# Nanobody replacements at a helix and strand surface of Gp206

A tyrosine on one strand of the target, Gp206, offers a binder both an aromatic ring and a hydrogen-bonding hydroxyl. The surrounding site combines largely nonpolar strand residues with a helix bearing an aspartate and a glutamate. The binder is a 126-residue nanobody. All structures and binding effects described here come from evaluating computer models of the interface, and none is measured.

Target sequence: MNKVTVLLERSPYRYVSVGILDNGYPDYRIQKFDEWTKRYKDMYLCDNAMQIDTAMEDFEYTKWLDPDPEVGAYRKWN

Starting nanobody: QVQLVESGGGLVQAGGSLRLSCAVSGRISSYSAVGWFRQAPGKEREFVATIAWSDGSTLYADSVKGRFTISRDTAKNMVFLQMNSLKIEDTALYYCAVTWALLLENSPNPDFAYYWGQGTQVTVSS

Numbering is sequential along each chain and follows no antibody scheme. The nanobody engages through CDR1 (positions 27 to 32 here) and CDR3 (100 to 115 here). Each mutant is built from, and compared with, the incumbent, the best design so far.

1. W100Y, F112I and Y114P alter CDR3. W100 lies against target L7, Y28, A49, I52, D53 and M56 and hydrogen-bonds to Y28; F112 touches target T5, S17 and P26, and Y114 target A49. Predicted affinity rises, and the mutant becomes the incumbent. Y100 gives up A49 and I52 but hydrogen-bonds to D53. I112 loses P26 and bonds to Y28 through its backbone, while P114 rests on Y28 and A49. The smaller residues may seat the loop better around target Y28, though their contributions cannot be separated.

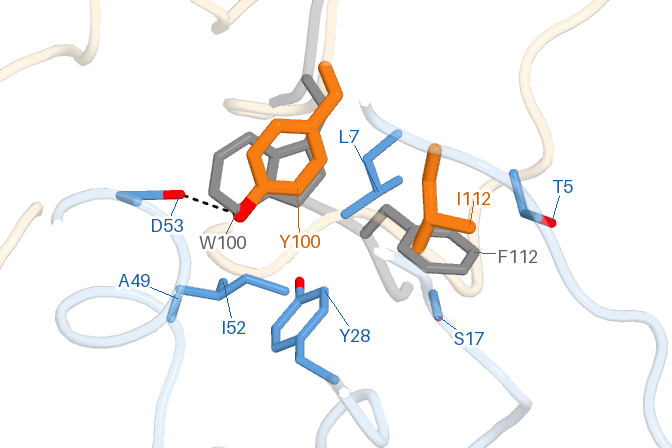
W100Y and F112I near target L7, Y28 and D53, with old side chains gray, new ones orange and target residues blue. Here and below, any dashes link polar atoms that lie close in one sampled model; a bond that most other predictions lack is treated as absent in the text.

2. Y31L, Y100R and I112V replace the tyrosine covering target L8, M56 and E57, the tyrosine bonded to target D53, and the isoleucine on target T5 and S17. Computed binding goes down sharply. No reliable pose emerges, plausibly because both aromatic rings are gone and a charge enters a partly nonpolar patch.

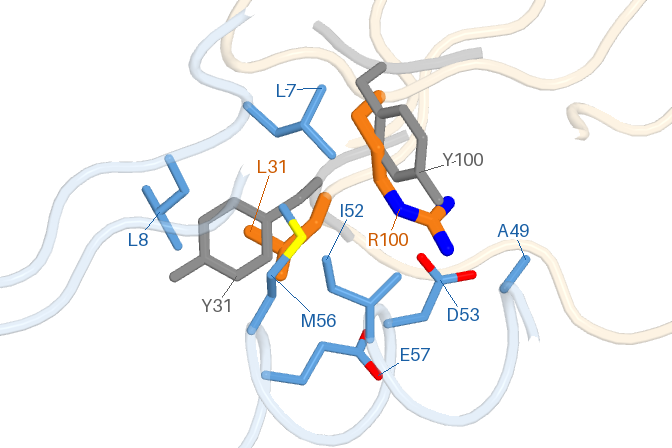
Y100R and Y31L laid onto the incumbent's pose, near target L7, L8 and M56.

3. S29D, Y100K and A113S change a serine bonded to target E57, the tyrosine on target L7 and M56, and an alanine grazing target P26 and Y28. The mutant is a far poorer predicted binder. Its placement is uncertain. D29 may be repelled by the acidic helix, and lysine lacks the ring's broad packing surface.

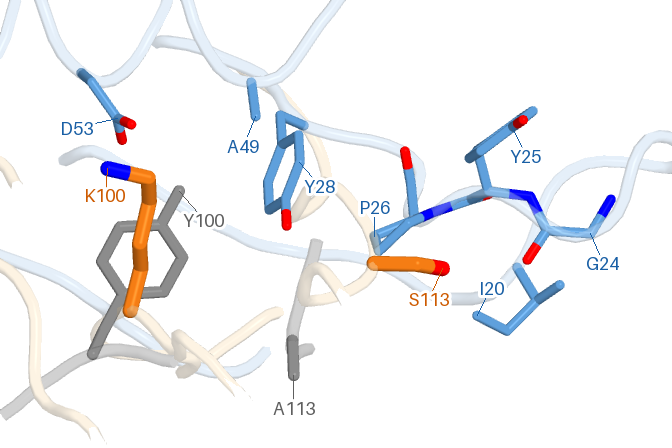
Y100K and A113S laid onto the incumbent's pose, near target P26, Y28 and D53.

4. S30R, S32H and D111E come next. S30 hydrogen-bonds to target E57, S32 has no steady partner, and D111 lies on target I20. The combination is computed to be favorable and is carried forward. H32 gains a hydrogen bond to D53, and E111 stays on I20. R30 sits near the like charge of target R10, so the histidine's new bond is the more evident, though unproven, source of the gain.

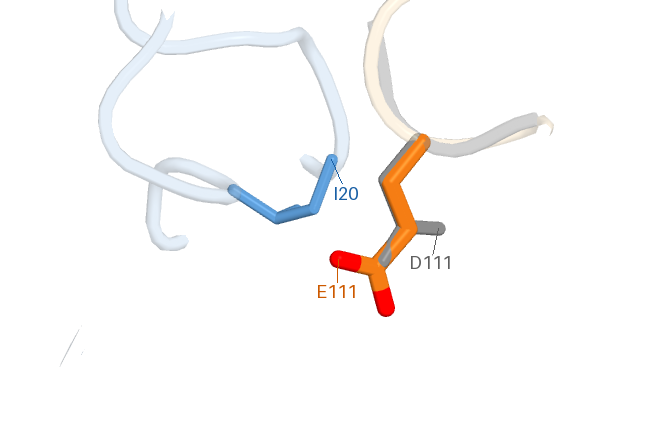
D111E beside target I20.

5. E111Q, I112V and P114I act on residues touching target I20, T5 and S17, and Y28 and A49, respectively. Predicted affinity falls steeply. The model finds no dependable arrangement; shortening residue 112 and removing proline's backbone constraint may loosen this end of CDR3.

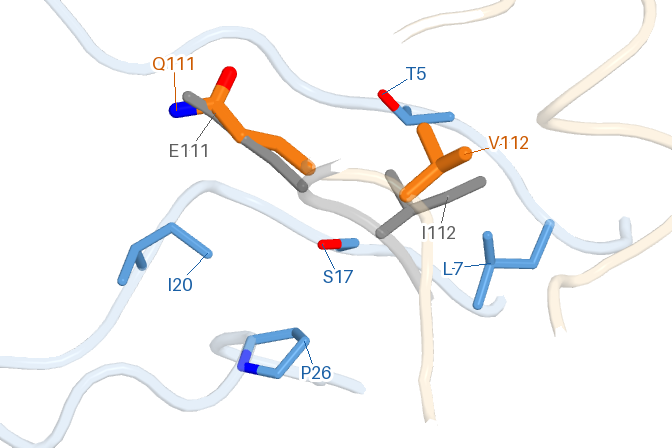
E111Q and I112V laid onto the incumbent's pose, near target T5, S17 and I20.

6. H32T, E111D and I112L replace the histidine bonded to target D53 and the residues on target I20, T5 and S17. The mutant scores far below the incumbent in predicted binding. Its pose is unresolved. Threonine may be too short to reach D53, although the CDR3 changes could also contribute.

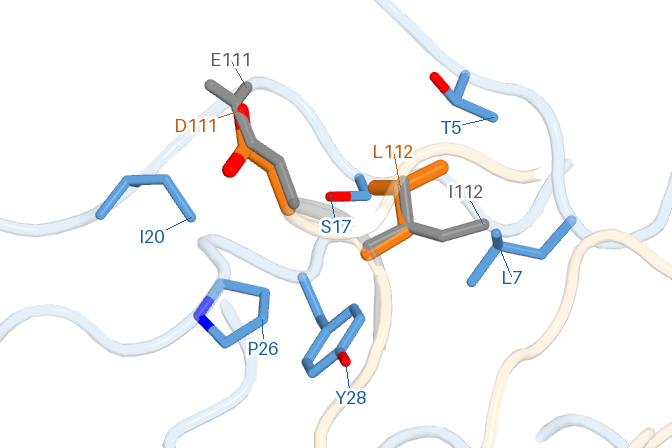
I112L and E111D laid onto the incumbent's pose, near target T5, S17 and I20.

7. N109D, at a position without steady contact, accompanies the same E111D and I112L beside target I20, T5 and S17. Computed binding goes down. D109 forms a salt bridge with target K3, D111 stays on I20, and L112 trades S17 for target L7 while keeping its backbone bond. Leucine may fit less well than isoleucine. The milder loss than in mutant 6 suggests that H32, the new salt bridge, or both help.

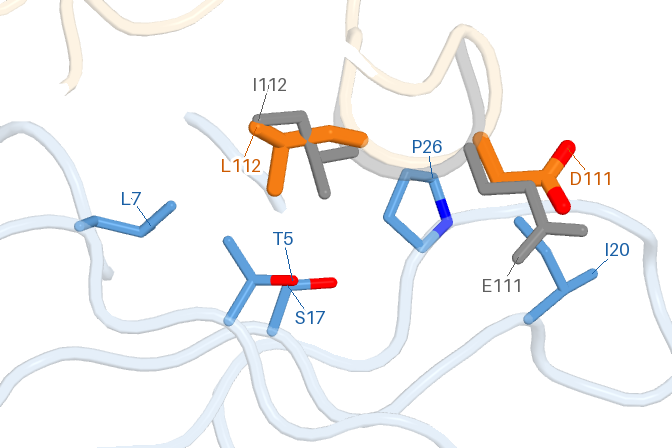
I112L and E111D near target T5, L7, S17 and I20.

8. R27F, R30K and A113V replace an arginine paired with target E57, another near target R10, and the alanine skimming target P26 and Y28. Predicted affinity is essentially unchanged, and the incumbent stays. F27 has no steady contact, K30 bonds to E57 through its backbone, and V113 remains peripheral. Either the salt bridge is dispensable or the change at 30 offsets its loss.

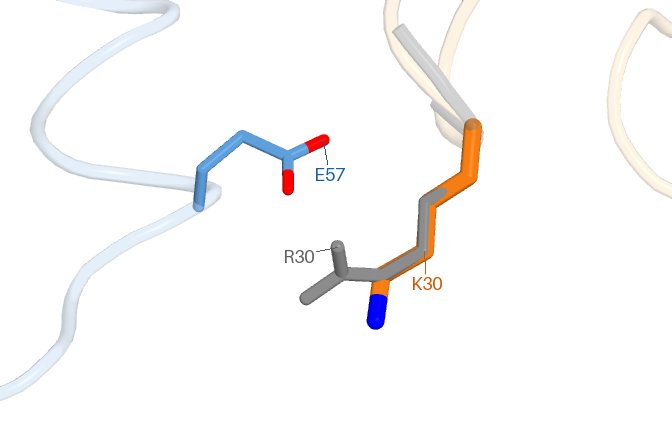
R30K beside target E57.

9. I28L in CDR1 and E105Y in CDR3 change nanobody residues with no lasting target contact. The pair is computed to be strongly unfavorable. Neither new residue engages the target, yet R27 loses its salt bridge and Y100 its packing on target Y28 and D53, while L102 gains target V6. An indirect shift in loop shape is a plausible cause.

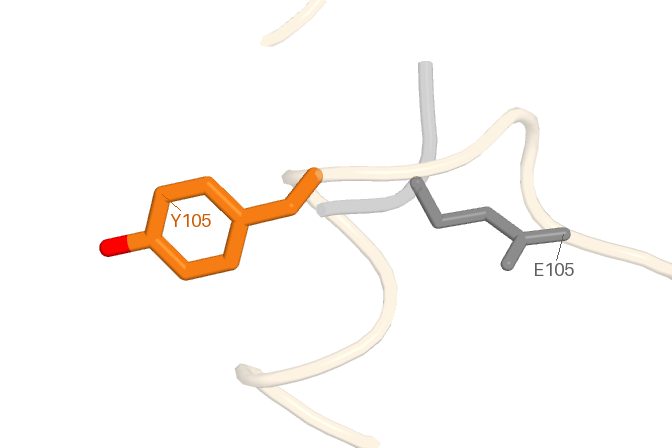
E105Y, with no target residue close enough to be drawn.

10. S29T and N109P replace a serine bonded to target E57 and an asparagine with no steady partner. The mutant is a better predicted binder and becomes the incumbent. T29 packs against E57 without the hydrogen bond, P109 just brushes target T5, and L102 gains contact with T5. These modest changes do not clearly explain the gain; both residues may restrict loop motion.

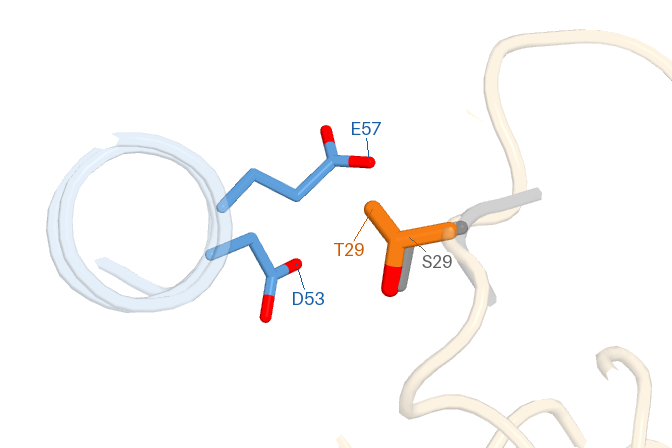
S29T near target D53 and E57.

11. R27K and T29N alter contacts with target E57, and Y100K replaces the ring lying on target L7, Y28 and M56. Predicted affinity falls far. No pose is well defined. As in mutant 3, lysine probably cannot reproduce tyrosine's packing, despite the nearby negative charge of target D53.

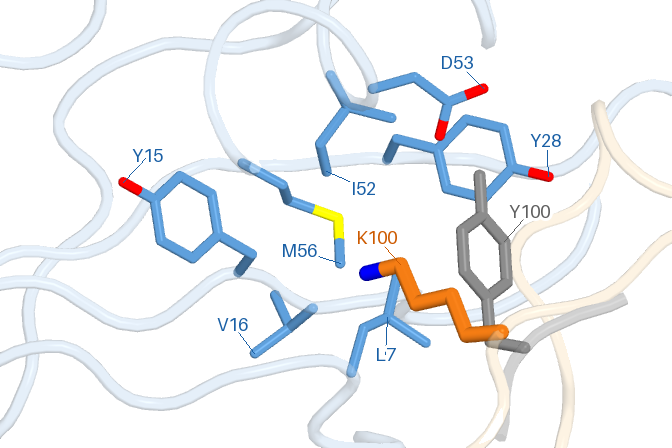
Y100K laid onto the incumbent's pose, near target L7, Y28, D53 and M56.

12. Y100F, L102D and P109F change the tyrosine bonded to target D53, a leucine on target T5 and L7, and the proline near T5. Computed binding goes down heavily. The binder has no settled position. Phenylalanine cannot donate the hydrogen bond, and aspartate beside L7 is likely costly to strip of water.

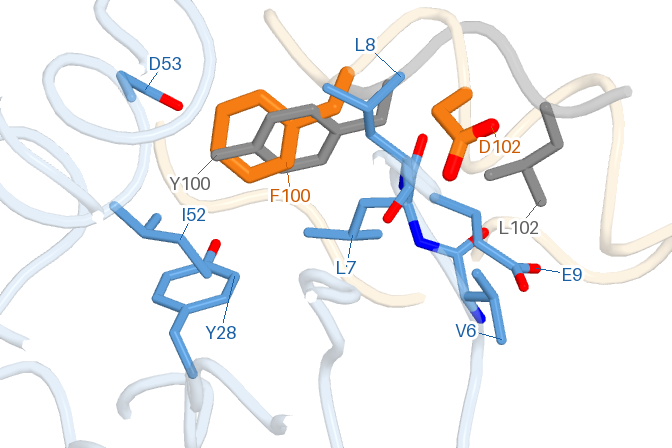
Y100F and L102D laid onto the incumbent's pose, near target L7, Y28 and D53.

13. R27E, T29S and Y31V all affect residues touching target E57; Y31 also covers target L8 and M56 and hydrogen-bonds to target R10. The set is computed to be highly unfavorable. The interface cannot be modelled with confidence. E27 may repel E57, and valine offers neither tyrosine's reach nor its hydroxyl.

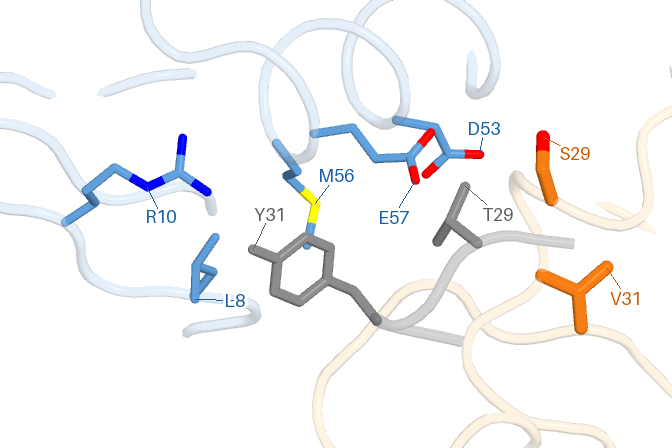
Y31V and T29S laid onto the incumbent's pose, near target L8, R10 and E57.

14. T29S, Y100W and P109D replace residues touching target E57, the patch around target D53, and target T5, respectively. In predicted binding, the mutant scores far below the incumbent. S29 still meets E57, but W100 bonds to target Y28 instead of D53, which now bonds to nanobody Y115. D109 has no steady partner, and L102 leaves T5. The result fits a preference for Y100, but the gains of mutant 10 may also be undone.

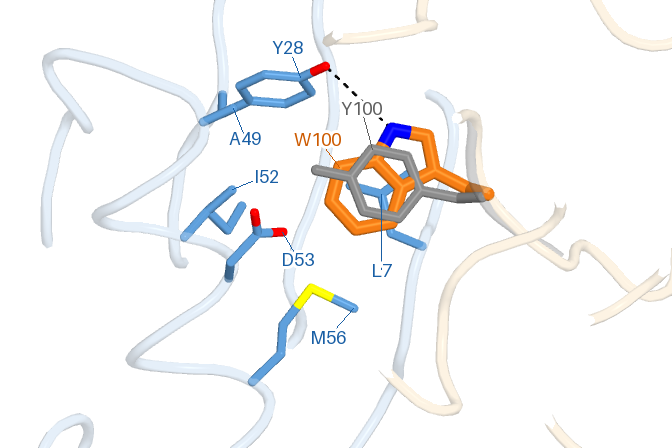
Y100W among target L7, Y28, I52, D53 and M56.

15. Y31I, Y100F and I112R replace the tyrosines bonded to target R10 and D53 and the isoleucine on target T5 and S17. The mutant is a much poorer predicted binder. Its docking is uncertain. Both hydroxyls are lost, and a long, charged arginine may not suit the space against the strands.

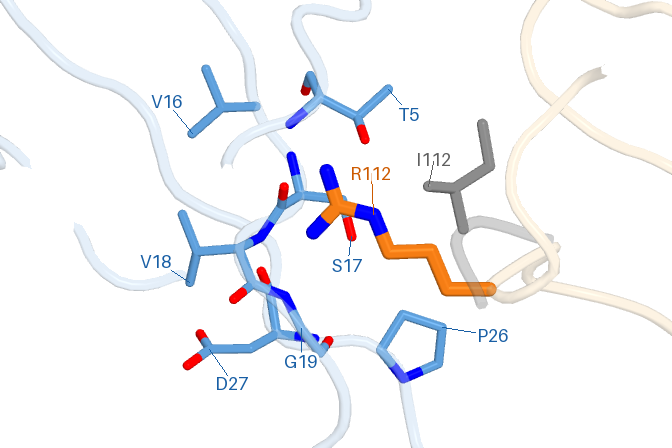
I112R laid onto the incumbent's pose, near target T5, S17 and P26.

16. Y31L, Y100G and E111D change the residues on target L8 and M56, L7 and Y28, and I20, respectively. Predicted affinity falls markedly. No credible pose results. Since D111 is compatible with a pose in earlier designs, the missing rings are the likelier cause.

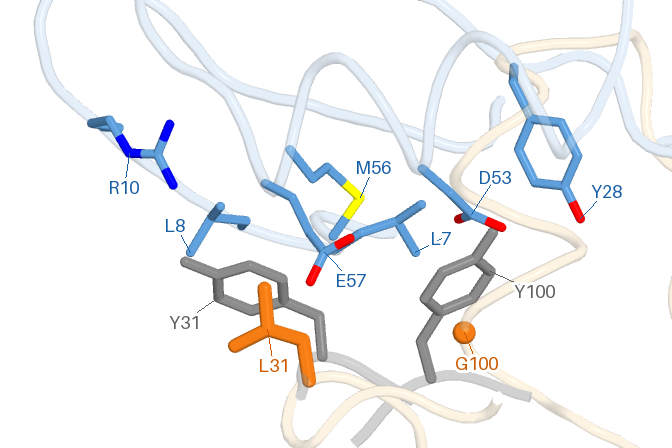
Y31L and Y100G laid onto the incumbent's pose, near target L7, L8, Y28 and M56.

17. R27H, H32R and I112L alter the partners of target E57, D53, and T5 and S17, respectively. Computed binding goes down by a wide margin. The orientation is unresolved. Designs lacking R27 or carrying L112 otherwise can hold a pose, so arginine may be too long for position 32, despite its complementary charge.

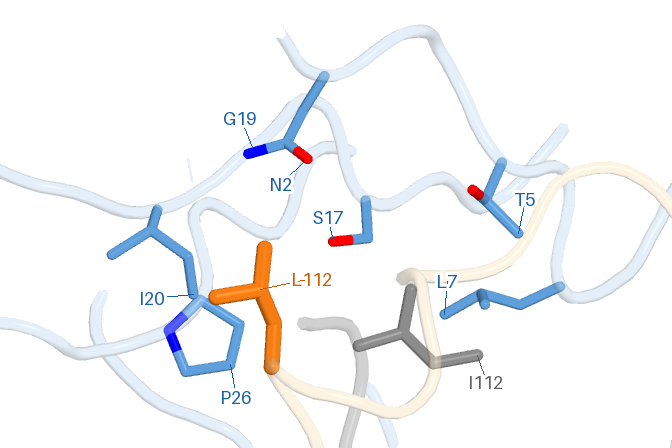
I112L laid onto the incumbent's pose, near target T5, L7 and S17.

18. T29N, E111L and A113Y replace residues on target E57 and I20 and the alanine at the edge of target P26 and Y28. The combination is computed to be very unfavorable. No trustworthy interface appears. Tyrosine may crowd a position that accommodates alanine or valine, though the other replacements may share responsibility.

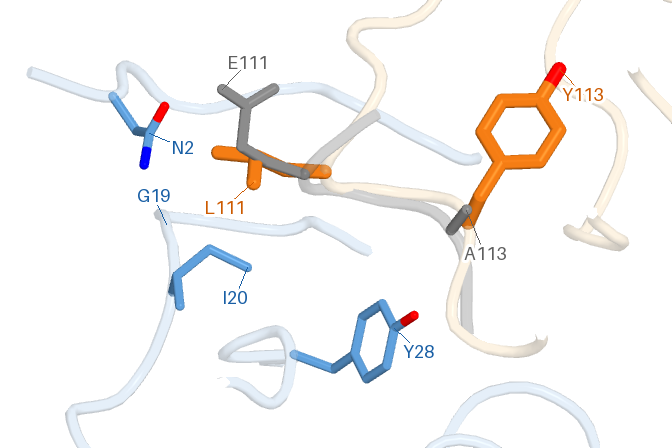
E111L and A113Y laid onto the incumbent's pose, near target I20 and Y28.

The best design is mutant 10, which carries S29T, S30R, S32H, W100Y, N109P, D111E, F112I and Y114P. Its predicted binding is far above that of the starting nanobody. Its interface is modelled with confidence, and in this final model R30 joins R27 in forming a salt bridge with target E57.

Final nanobody: QVQLVESGGGLVQAGGSLRLSCAVSGRITRYHAVGWFRQAPGKEREFVATIAWSDGSTLYADSVKGRFTISRDTAKNMVFLQMNSLKIEDTALYYCAVTYALLLENSPPPEIAPYWGQGTQVTVSS

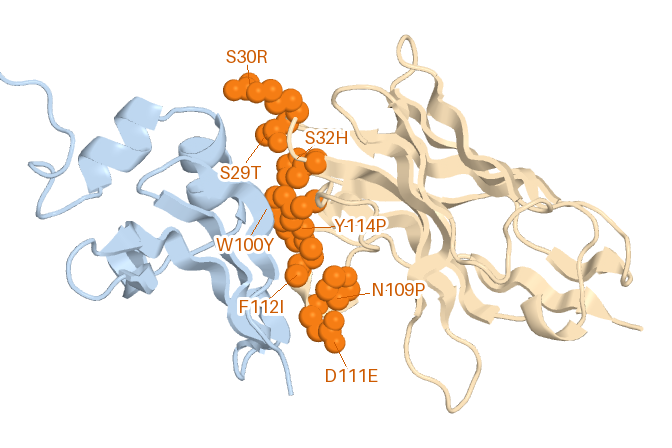
The final complex, with the target pale blue, the binder pale orange and side chains that differ from the start as orange spheres.

For Gp206, the predictions favor two binder tyrosines that each combine packing with a hydrogen bond: Y100 over target L7, Y28 and M56, bonded to D53, and Y31 over target L8, M56 and E57, bonded to R10. Facing the acidic helix, they favor histidine at 32, threonine at 29 and basic residues at 27 and 30, although R27 appears replaceable. Along the strands, they favor leucine at 102, glutamate at 111, isoleucine at 112 with its backbone bonded to target Y28, a small residue at 113, and prolines at 109 and 114.

The predictions disfavor replacing either tyrosine, adding acids to CDR1 near target E57, placing charges at 102 or 112, and treating noncontacting positions such as binder 28 and 105 as free to vary. Because every mutant combines replacements, each single-position preference remains an inference.